Scientist: A tryptophan sits amid the charged loop residues of this site, on a pentapeptide repeat protein from Desulfovibrio. The binder is a helical minibinder of 89 residues.

The target sequence is: MVAWSIMIGNHFRRDSMSHQHSHPQSMAGKNFANASLAGKDFRGVELRGANFAGADLRGADLELADLAGANLVNAELTKANLSWANLAGAALNEADLSGADLREARLNGAILENALLDGANLTSASLRGADLSGASLRDACLEGAWLDGVTGLSDK

The starting binder is: DRLEELREEVIELAKEVDEKEAAEKILEKLREFASEVVNPEVTEYIMELVKREVEDLMEEAGDAGDAERLADRAFKFFERALRRFGEEE

The predicted pose of the binder on its target:
């Protein structure tokens, strides 16, 4: 019976995050792989190194969240709010960030290889040292973005 | 008005020679402002976010940091957090 309790635990973690009223809860290193998290409220949450591989985060509110070094490979982040988020060193390979709000986000050294950023708002984001090889940026806004050392952008 | 005055104070504190001393004074000033606008629980929530952002910005800048630019970024981050979490008050 222990195995069923473990399988249910993912729902448990999703719910507890939406009702935080005190100090920012740390979810650093937590495993959310393949989780159903569309529309969830992660505002200001510490998620350093968390595993969101393949997770459904469509429309999630990650404003001001700390996702440094997080694994977001293959994550679905369409129309997510990532404004002011820290994504430094995050793995976003093949992630779908279409229409995401990344205004003022820090993506320093992030790996965005083959990511979809169509229509994303990257206004004033920092992409210093990011790898955009193979990424799609159709209709993305890069006004004011910091692009020093970016790989893969010149083909765009 | 009050936010612009705070911004000017934060920028002035960034001119301290010791980066750690400047950061501590900036965080103290921001906390003081927040405590006058939102309740203590929300104040601490915002200041935990701001402290992490300031620490990361200082680490990212290293020796080449522009203290005034870093202070301005910290203030804008604080203002955004205050607006986002202060609205629930």
């Amino acid at each position: 019976m222990v195995a069923w309790s473990i399988m249910i635990g993912n729902h448990f973690r999703r719910d507890s995050m939406s009702h935080q009223h005190s100090h920012p809860q740390s979810m650093a290193g937590k495993n959310f792989a393949n989780a159903s998290l569309a529309g969830k409220d992660f505002r200001g949450v510490e998620l350093r190194g968390a595993n969101f591989a393949g997770a459904d985060l469509r429309g999630a509110d990650l404003e001001l969240a700390d996702l440094a070094g997080a694994n977001l490979v293959n994550a679905e982040l369409t129309k997510a709010n990532l404004s002011w988020a820290n994504l430094a060193g995050a793995a976003l390979n093949e992630a779908d960030l279409s229409g995401a709000d990344l205004r003022e986000a820090r993506l320093n050294g992030a790996i965005l290889e083959n990511a979809l950023l169509d229509g994303a708002n990257l206004t004033s984001a920092s992409l210093r040292g990011a790898d955009l090889s193979g990424a799609s940026l159709r209709d993305a806004c890069l006004e004011g973005a910091w692009l020093d050392g970016v790989t893969g952008l010149s083909d765009k | 008005d009050r936010l612009e005055e705070l911004r000017e104070e934060v920028i002035e504190l960034a001119k301290e020679v010791d980066e750690k001393e400047a950061a501590e004074k900036i965080l103290e000033k921001l906390r003081e402002f927040a405590s006058e606008v939102v309740n203590p629980e929300v104040t601490e929530y915002i200041m935990e976010l701001v402290k992490r952002e300031v620490e990361d910005l200082m680490e990212e800048a290293g020796d080449a940091g522009d203290a005034e630019r870093l202070a301005d970024r910290a203030f804008k981050f604080f203002e955004r957090a205050l607006r986002r979490f202060g609205e629930e008050e």

What happens with the binder mutations Glu44→Ser and Arg52→Glu?

Colleague: Every effect on binding here is estimated from modeled structures, and none has been tested experimentally. Both residues sit in helix 3, where Glu44 has no steady partner and Arg52 lies against the target's Glu46 and forms a salt bridge with its Asp66. The mutant underperforms in silico and has no reliable pose. A glutamate facing those acids is probably repelled, though neither mutation is tried alone.

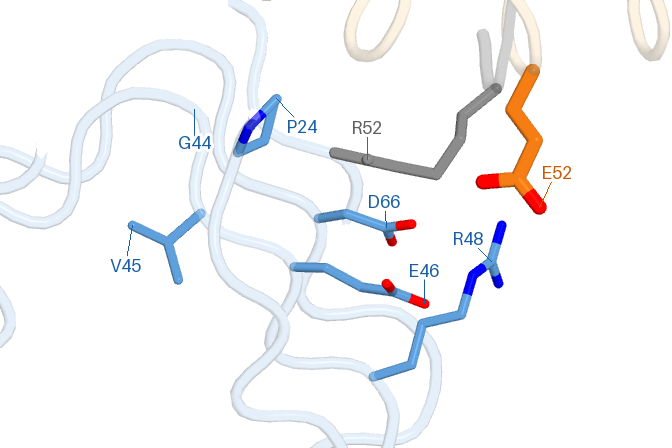
Arg52→Glu is overlaid on the earlier pose, with the old side chain gray, the new one orange, and target residues including Glu46 and Asp66 blue. Here and below, any dashes link polar atoms that lie close in one sampled model; the text follows the consensus of the predictions, so the two can differ.

Scientist: What about Glu60→Tyr with Phe85→Asp?

Colleague: Glu60, in helix 3, pairs with the target's Arg106 and hydrogen-bonds to its Asn108. Phe85, in helix 4, rests on target Arg43 and Leu64. This mutant is a far poorer predicted binder and cannot be placed with confidence. Giving up a salt bridge and a nonpolar contact together may explain why.

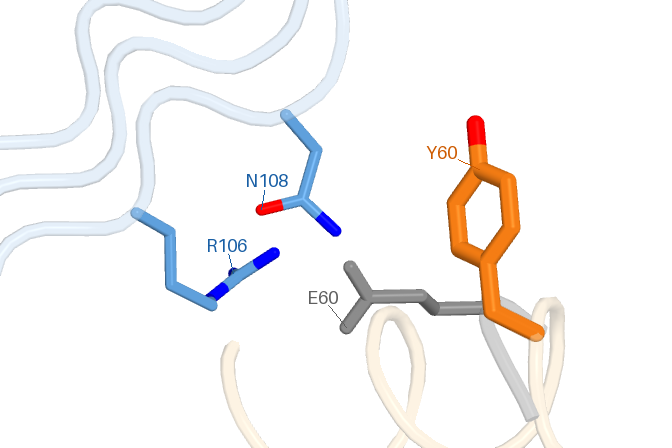
Glu60→Tyr is overlaid on the earlier pose beside target Arg106 and Asn108.

Scientist: And Phe77→Tyr with Arg84→Lys?

Colleague: Both are in helix 4. Phe77 touches target Leu64 and Trp84, the tryptophan you mention. Arg84 bridges to target Asp61 and Glu63 and lies against Arg43 and Leu64. The calculation disfavors the pair, and the pose is uncertain. A hydroxyl may suit the nonpolar patch poorly, or lysine may fail to span both acids.

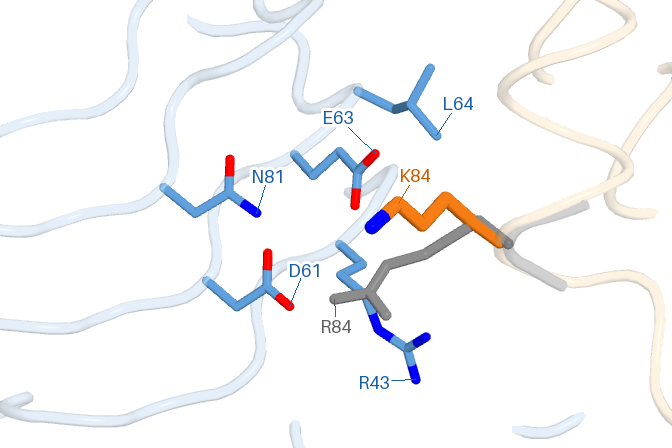
Arg84→Lys is overlaid on the earlier pose near target Arg43, Asp61 and Glu63.

Scientist: What does Leu49→Asn do?

Colleague: Leu49, in helix 3, sits against target Gly44. Predicted binding is about unchanged, so leucine stays. The binder shifts, and asparagine only grazes target Gly44 and Leu64, suggesting that the leucine contact contributes little.

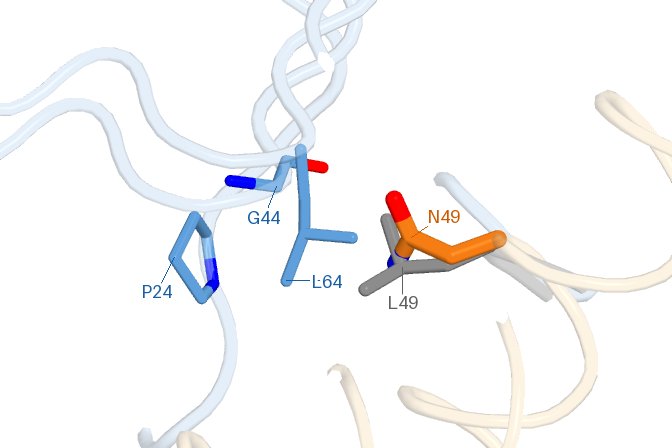
Leu49→Asn is shown with target Pro24, Gly44 and Leu64.

Scientist: How about Arg52→Lys with Phe77→Leu?

Colleague: These replace the arginine paired with target Asp66 and the ring against target Leu64 and Trp84. The mutant is expected to be a weaker binder, with no dependable pose. Charge and hydrophobic character are preserved, so shape probably matters at one or both positions.

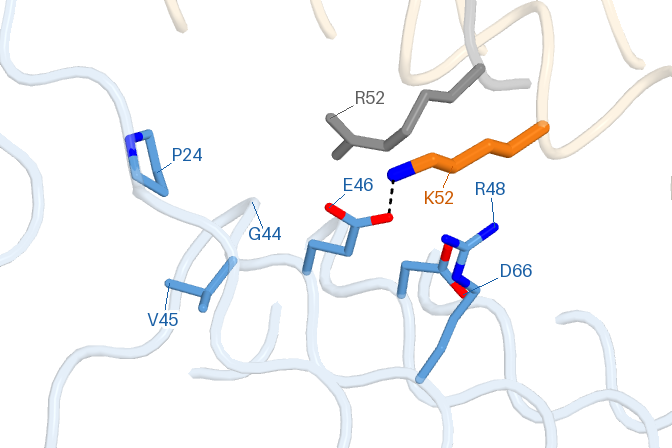
Arg52→Lys is shown with target Gly44, Glu46 and Asp66.

Scientist: And Leu57→Met with Arg69→Tyr?

Colleague: Leu57, in helix 3, touches target Arg106, while Arg69, in helix 4, touches target Trp146. The mutant outperforms the starting design in silico and becomes the running best. Both new residues keep those partners as the pose shifts. Binder Arg52 trades its contact with target Glu46 for a hydrogen bond to the target's Leu64 backbone. Binder Asp56 loses its bridge to target Arg106, and binder Phe85 leaves Leu64. Tyrosine may suit the tryptophan ring, or flexible methionine the arginine, but their effects are not separated.

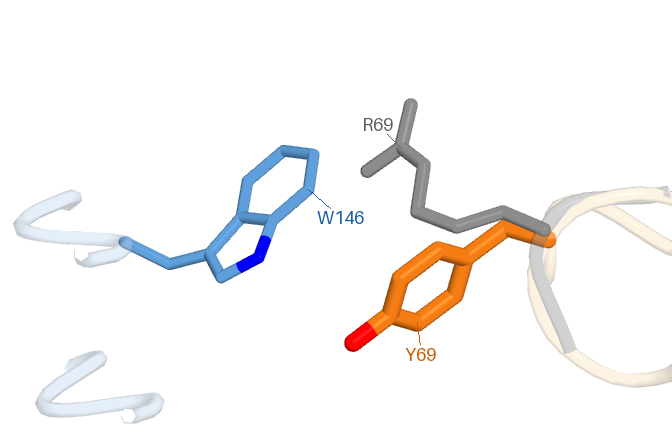
Arg69→Tyr is shown beside target Trp146, with the old binder overlaid on the new pose.

Scientist: What comes of Arg73→Tyr?

Colleague: Arg73, in helix 4, lies on target Trp84, near Arg106, and holds target Glu104 through a salt bridge and a backbone hydrogen bond. The mutant is strongly disfavored by the calculation. Tyrosine touches Trp84 and Arg106 and keeps the backbone bond, so the missing salt bridge is a likely cost.

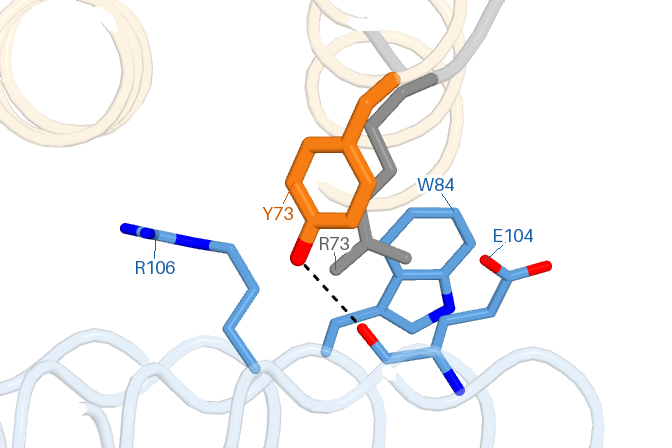
Arg73→Tyr is shown with target Trp84, Glu104 and Arg106.

Scientist: And Val37→Gln with Arg73→Trp?

Colleague: Val37, in helix 2, has no lasting target contact, while Arg73 has the partners just described. This mutant underperforms by a wide margin in silico. Gln37 finds no partner, and tryptophan leans on target Glu104 and Arg106 without arginine's polar bonds or its Trp84 contact. In the shifted pose, binder Phe85 regains target Leu64, but binder Arg52 loses its bond there. Given the tyrosine result, losing Arg73 is the likelier cause.

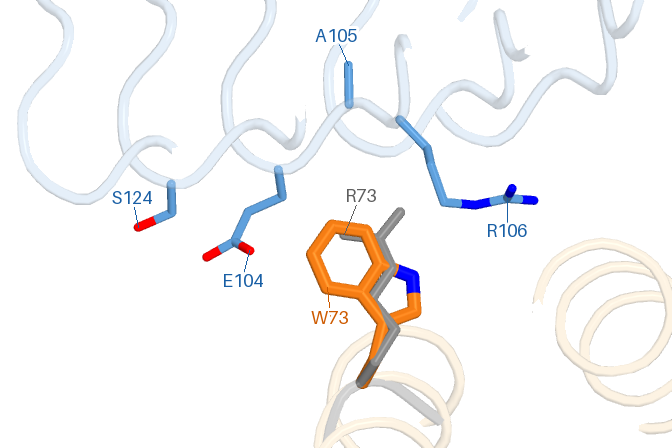
Arg73→Trp is shown near target Glu104 and Arg106, with the old binder overlaid on the new pose.

Scientist: What about Glu48→Ser with Asp56→Glu?

Colleague: Both are in helix 3, and Glu48 has no steady partner in the running best. Asp56 bridges to target Arg48 and hydrogen-bonds to target Asn86, but sits near the target's negative Asp66. The result is a poorer predicted binder. Ser48 makes no lasting contact, and Glu56 keeps the bridge and the like-charge neighbor but loses Asn86. The pose moves, costing binder Arg52 its backbone bond and binder Met57 its contact. The longer acid may fit less well.

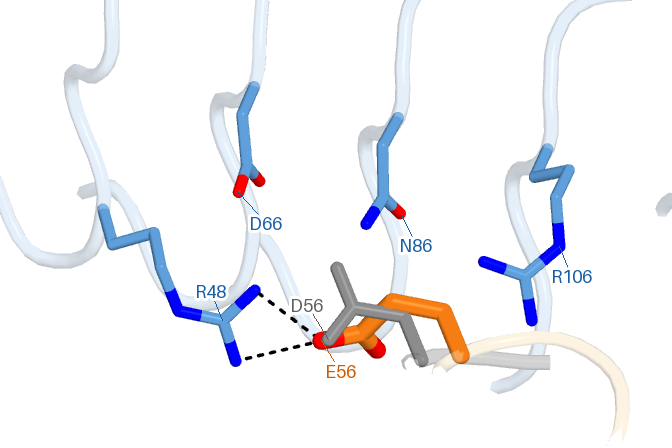
Asp56→Glu is shown with target Arg48, Asp66, Asn86 and Arg106.

Scientist: And Asp56→Ser?

Colleague: This replaces the same acid near target Arg48, Asp66 and Asn86. The calculation favors the mutant, which becomes the running best. Serine hydrogen-bonds to target Asn86 and Arg106, and binder Phe85 returns to target Leu64. Relief from repulsion by Asp66, along with these contacts, plausibly outweighs the lost salt bridge.

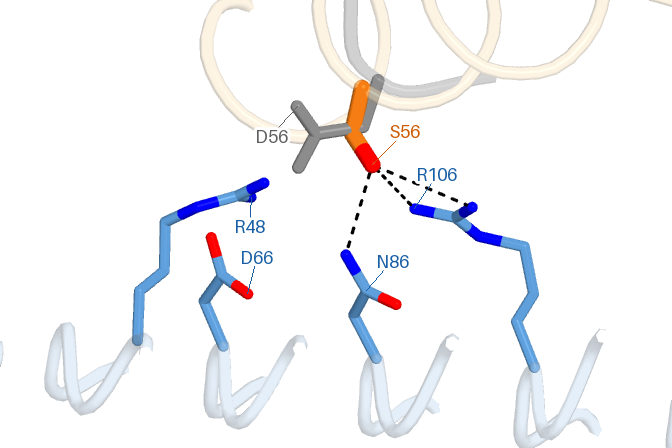
Asp56→Ser is shown with target Arg48, Asp66, Asn86 and Arg106.

Scientist: What does Val42→Trp do?

Colleague: Val42, in helix 3, has no regular contact with the target. The mutant performs about equally in silico and is not kept. Tryptophan reaches target Met17 as the pose shifts, binder Leu3 meets target Trp4, and binder Val38 and Leu82 meet target Phe12. The contacts do not explain why this extra packing brings no gain.

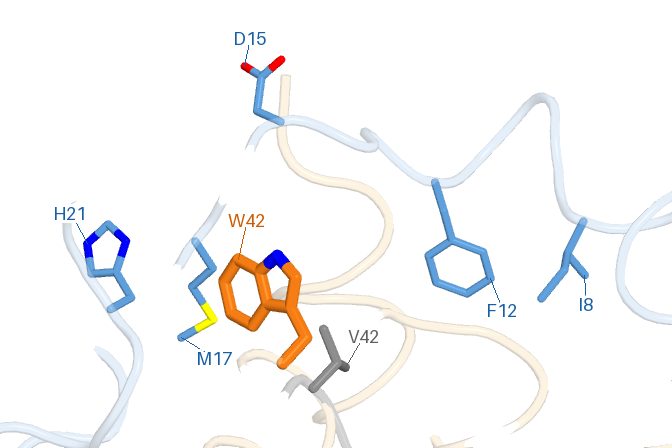
Val42→Trp is shown with target Phe12, Met17 and His21.

Scientist: How about Glu41→Asp with Arg84→His?

Colleague: Glu41, in helix 3, brushes target Ser22, while Arg84 bridges target Asp61 and Glu63 and touches Leu64. This mutant is expected to be a weaker binder. In the altered pose, Asp41 skims target His21 and Ser22, and His84 holds only Glu63, by packing and a hydrogen bond. The lost salt bridges may be responsible.

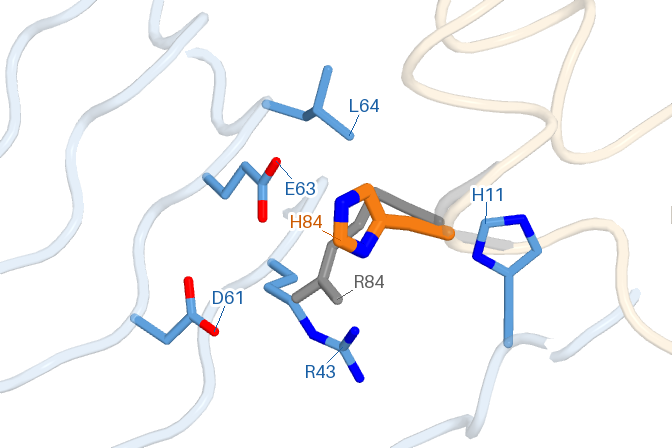
Arg84→His is shown with target Arg43, Asp61, Glu63 and Leu64.

Scientist: And Ser35→Glu?

Colleague: Ser35, in helix 2, has no steady target partner. The calculation is indifferent, so serine stays. The pose shifts, but glutamate finds no partner either, which fits a position outside the interface.

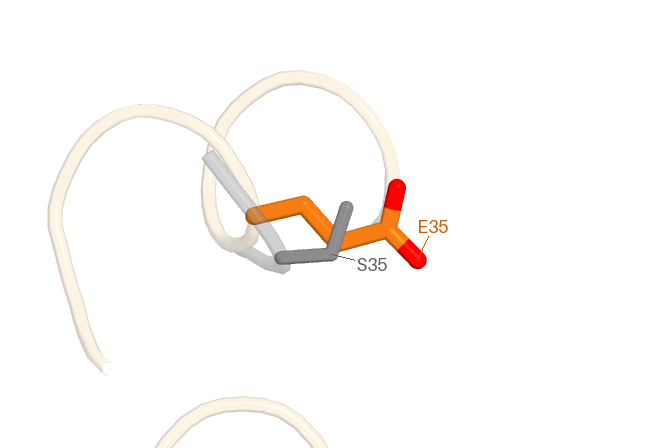
Ser35→Glu is shown with no target residue close enough to draw.

Scientist: What happens with Glu44→Asn and Arg80→His?

Colleague: Binder Glu44 still lacks a partner. Arg80, in helix 4, pairs with target Glu63 and rests on target Leu64 and Trp84. The mutant is a better predicted binder and becomes the running best. With a shift in pose, Asn44 touches target Ser22, while His80 keeps the packing and hydrogen-bonds to both Glu63 and Trp84. A compact polar ring may suit that spot, though either mutation could supply the gain.

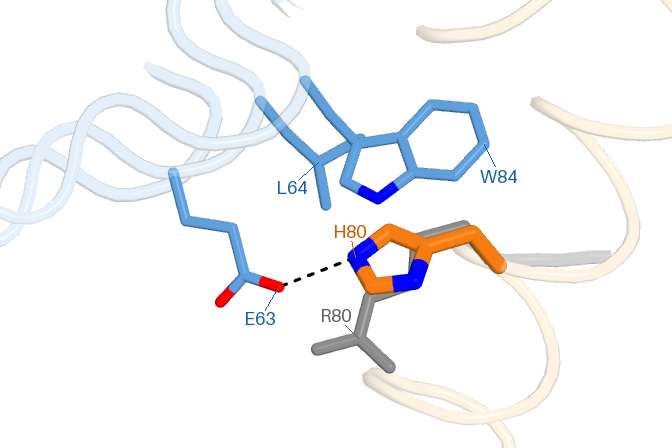
Arg80→His is shown with target Glu63, Leu64 and Trp84.

Scientist: And Arg73→Lys?

Colleague: Arg73 now lies against target Trp84 and Arg106, with both its bonds to target Glu104. Lysine underperforms in silico. The pose moves and only the salt bridge survives. Charge alone therefore seems insufficient, and arginine's flat, hydrogen-bonding tip probably matters too.

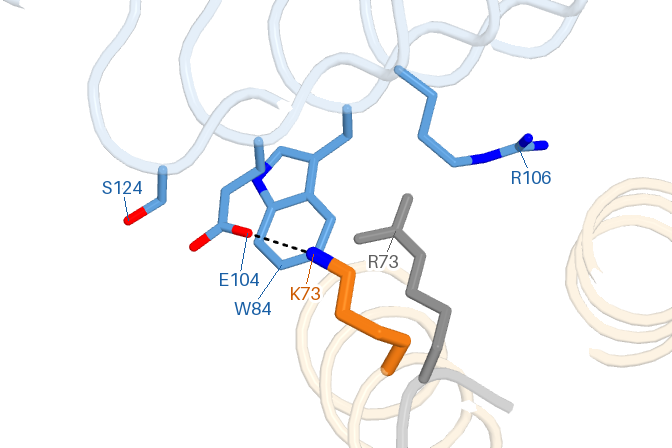
Arg73→Lys is shown with target Trp84, Glu104 and Arg106.

Scientist: What about Ser35→Glu with Gly65→Arg?

Colleague: Neither Ser35 nor Gly65, in a binder loop, steadily touches the target. The pair is disfavored by the calculation. Neither new residue gains a partner, and binder Glu60 loses a contact with target Ala88 as the pose shifts. Since Ser35→Glu alone is neutral in an earlier design, suspicion falls on the loop, which may need glycine's flexibility.

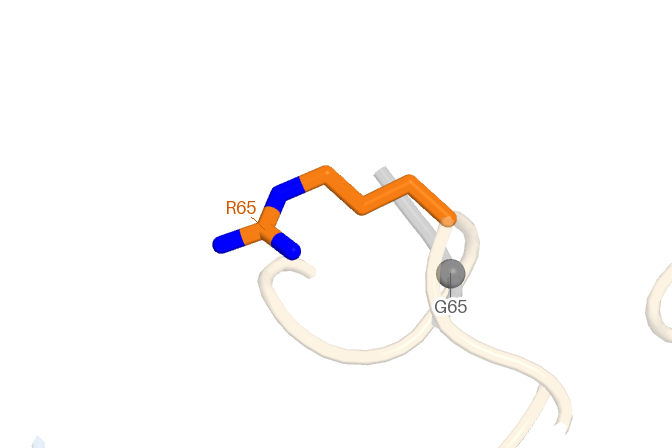
Gly65→Arg is shown with no target residue close enough to draw.

Scientist: Which design is best overall?

Colleague: The one carrying Glu44→Asn, Asp56→Ser, Leu57→Met, Arg69→Tyr and Arg80→His. It is a far better predicted binder than the start, with a confidently modeled interface.

Its sequence is: DRLEELREEVIELAKEVDEKEAAEKILEKLREFASEVVNPEVTNYIMELVKREVESMMEEAGDAGDAEYLADRAFKFFEHALRRFGEEE

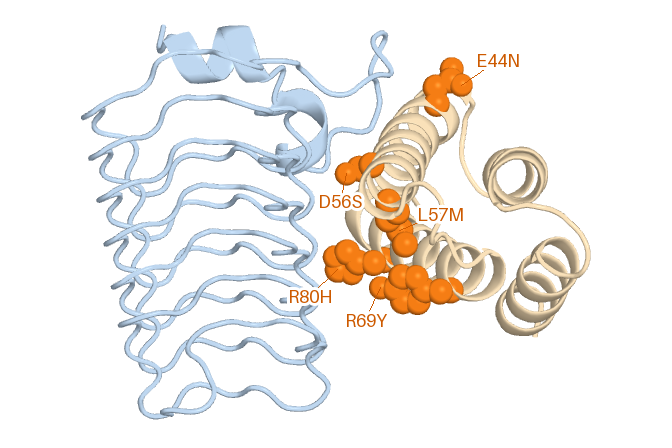
The final complex shows the target in pale blue, the binder in pale orange, and the mutated side chains as orange spheres.

Scientist: So what does this target want from a binder?

Colleague: The predictions favor helices 3 and 4 lying across its loops. On helix 4, the clearest preference is for Arg73, which combines charge pairing at target Glu104 with packing on target Trp84. Binder Phe77 and His80 cover target Leu64 and Trp84, Phe85 adds to the Leu64 contact, Arg84 meets target Glu63, and Tyr69 meets target Trp146.

On helix 3, they favor a small, neutral hydrogen-bonding residue at 56, alongside Arg52 facing target Asp66, Met57 and Glu60 at target Arg106, and Asn44 at target Ser22. Apart from binder positions 56 and 73, these preferences rest on paired mutations and are less certain.

The predictions argue against acids near target Asp66, swapping lysine for the key arginines, and replacing the loop glycine. Extra bulk at binder position 42 adds contact without any predicted benefit.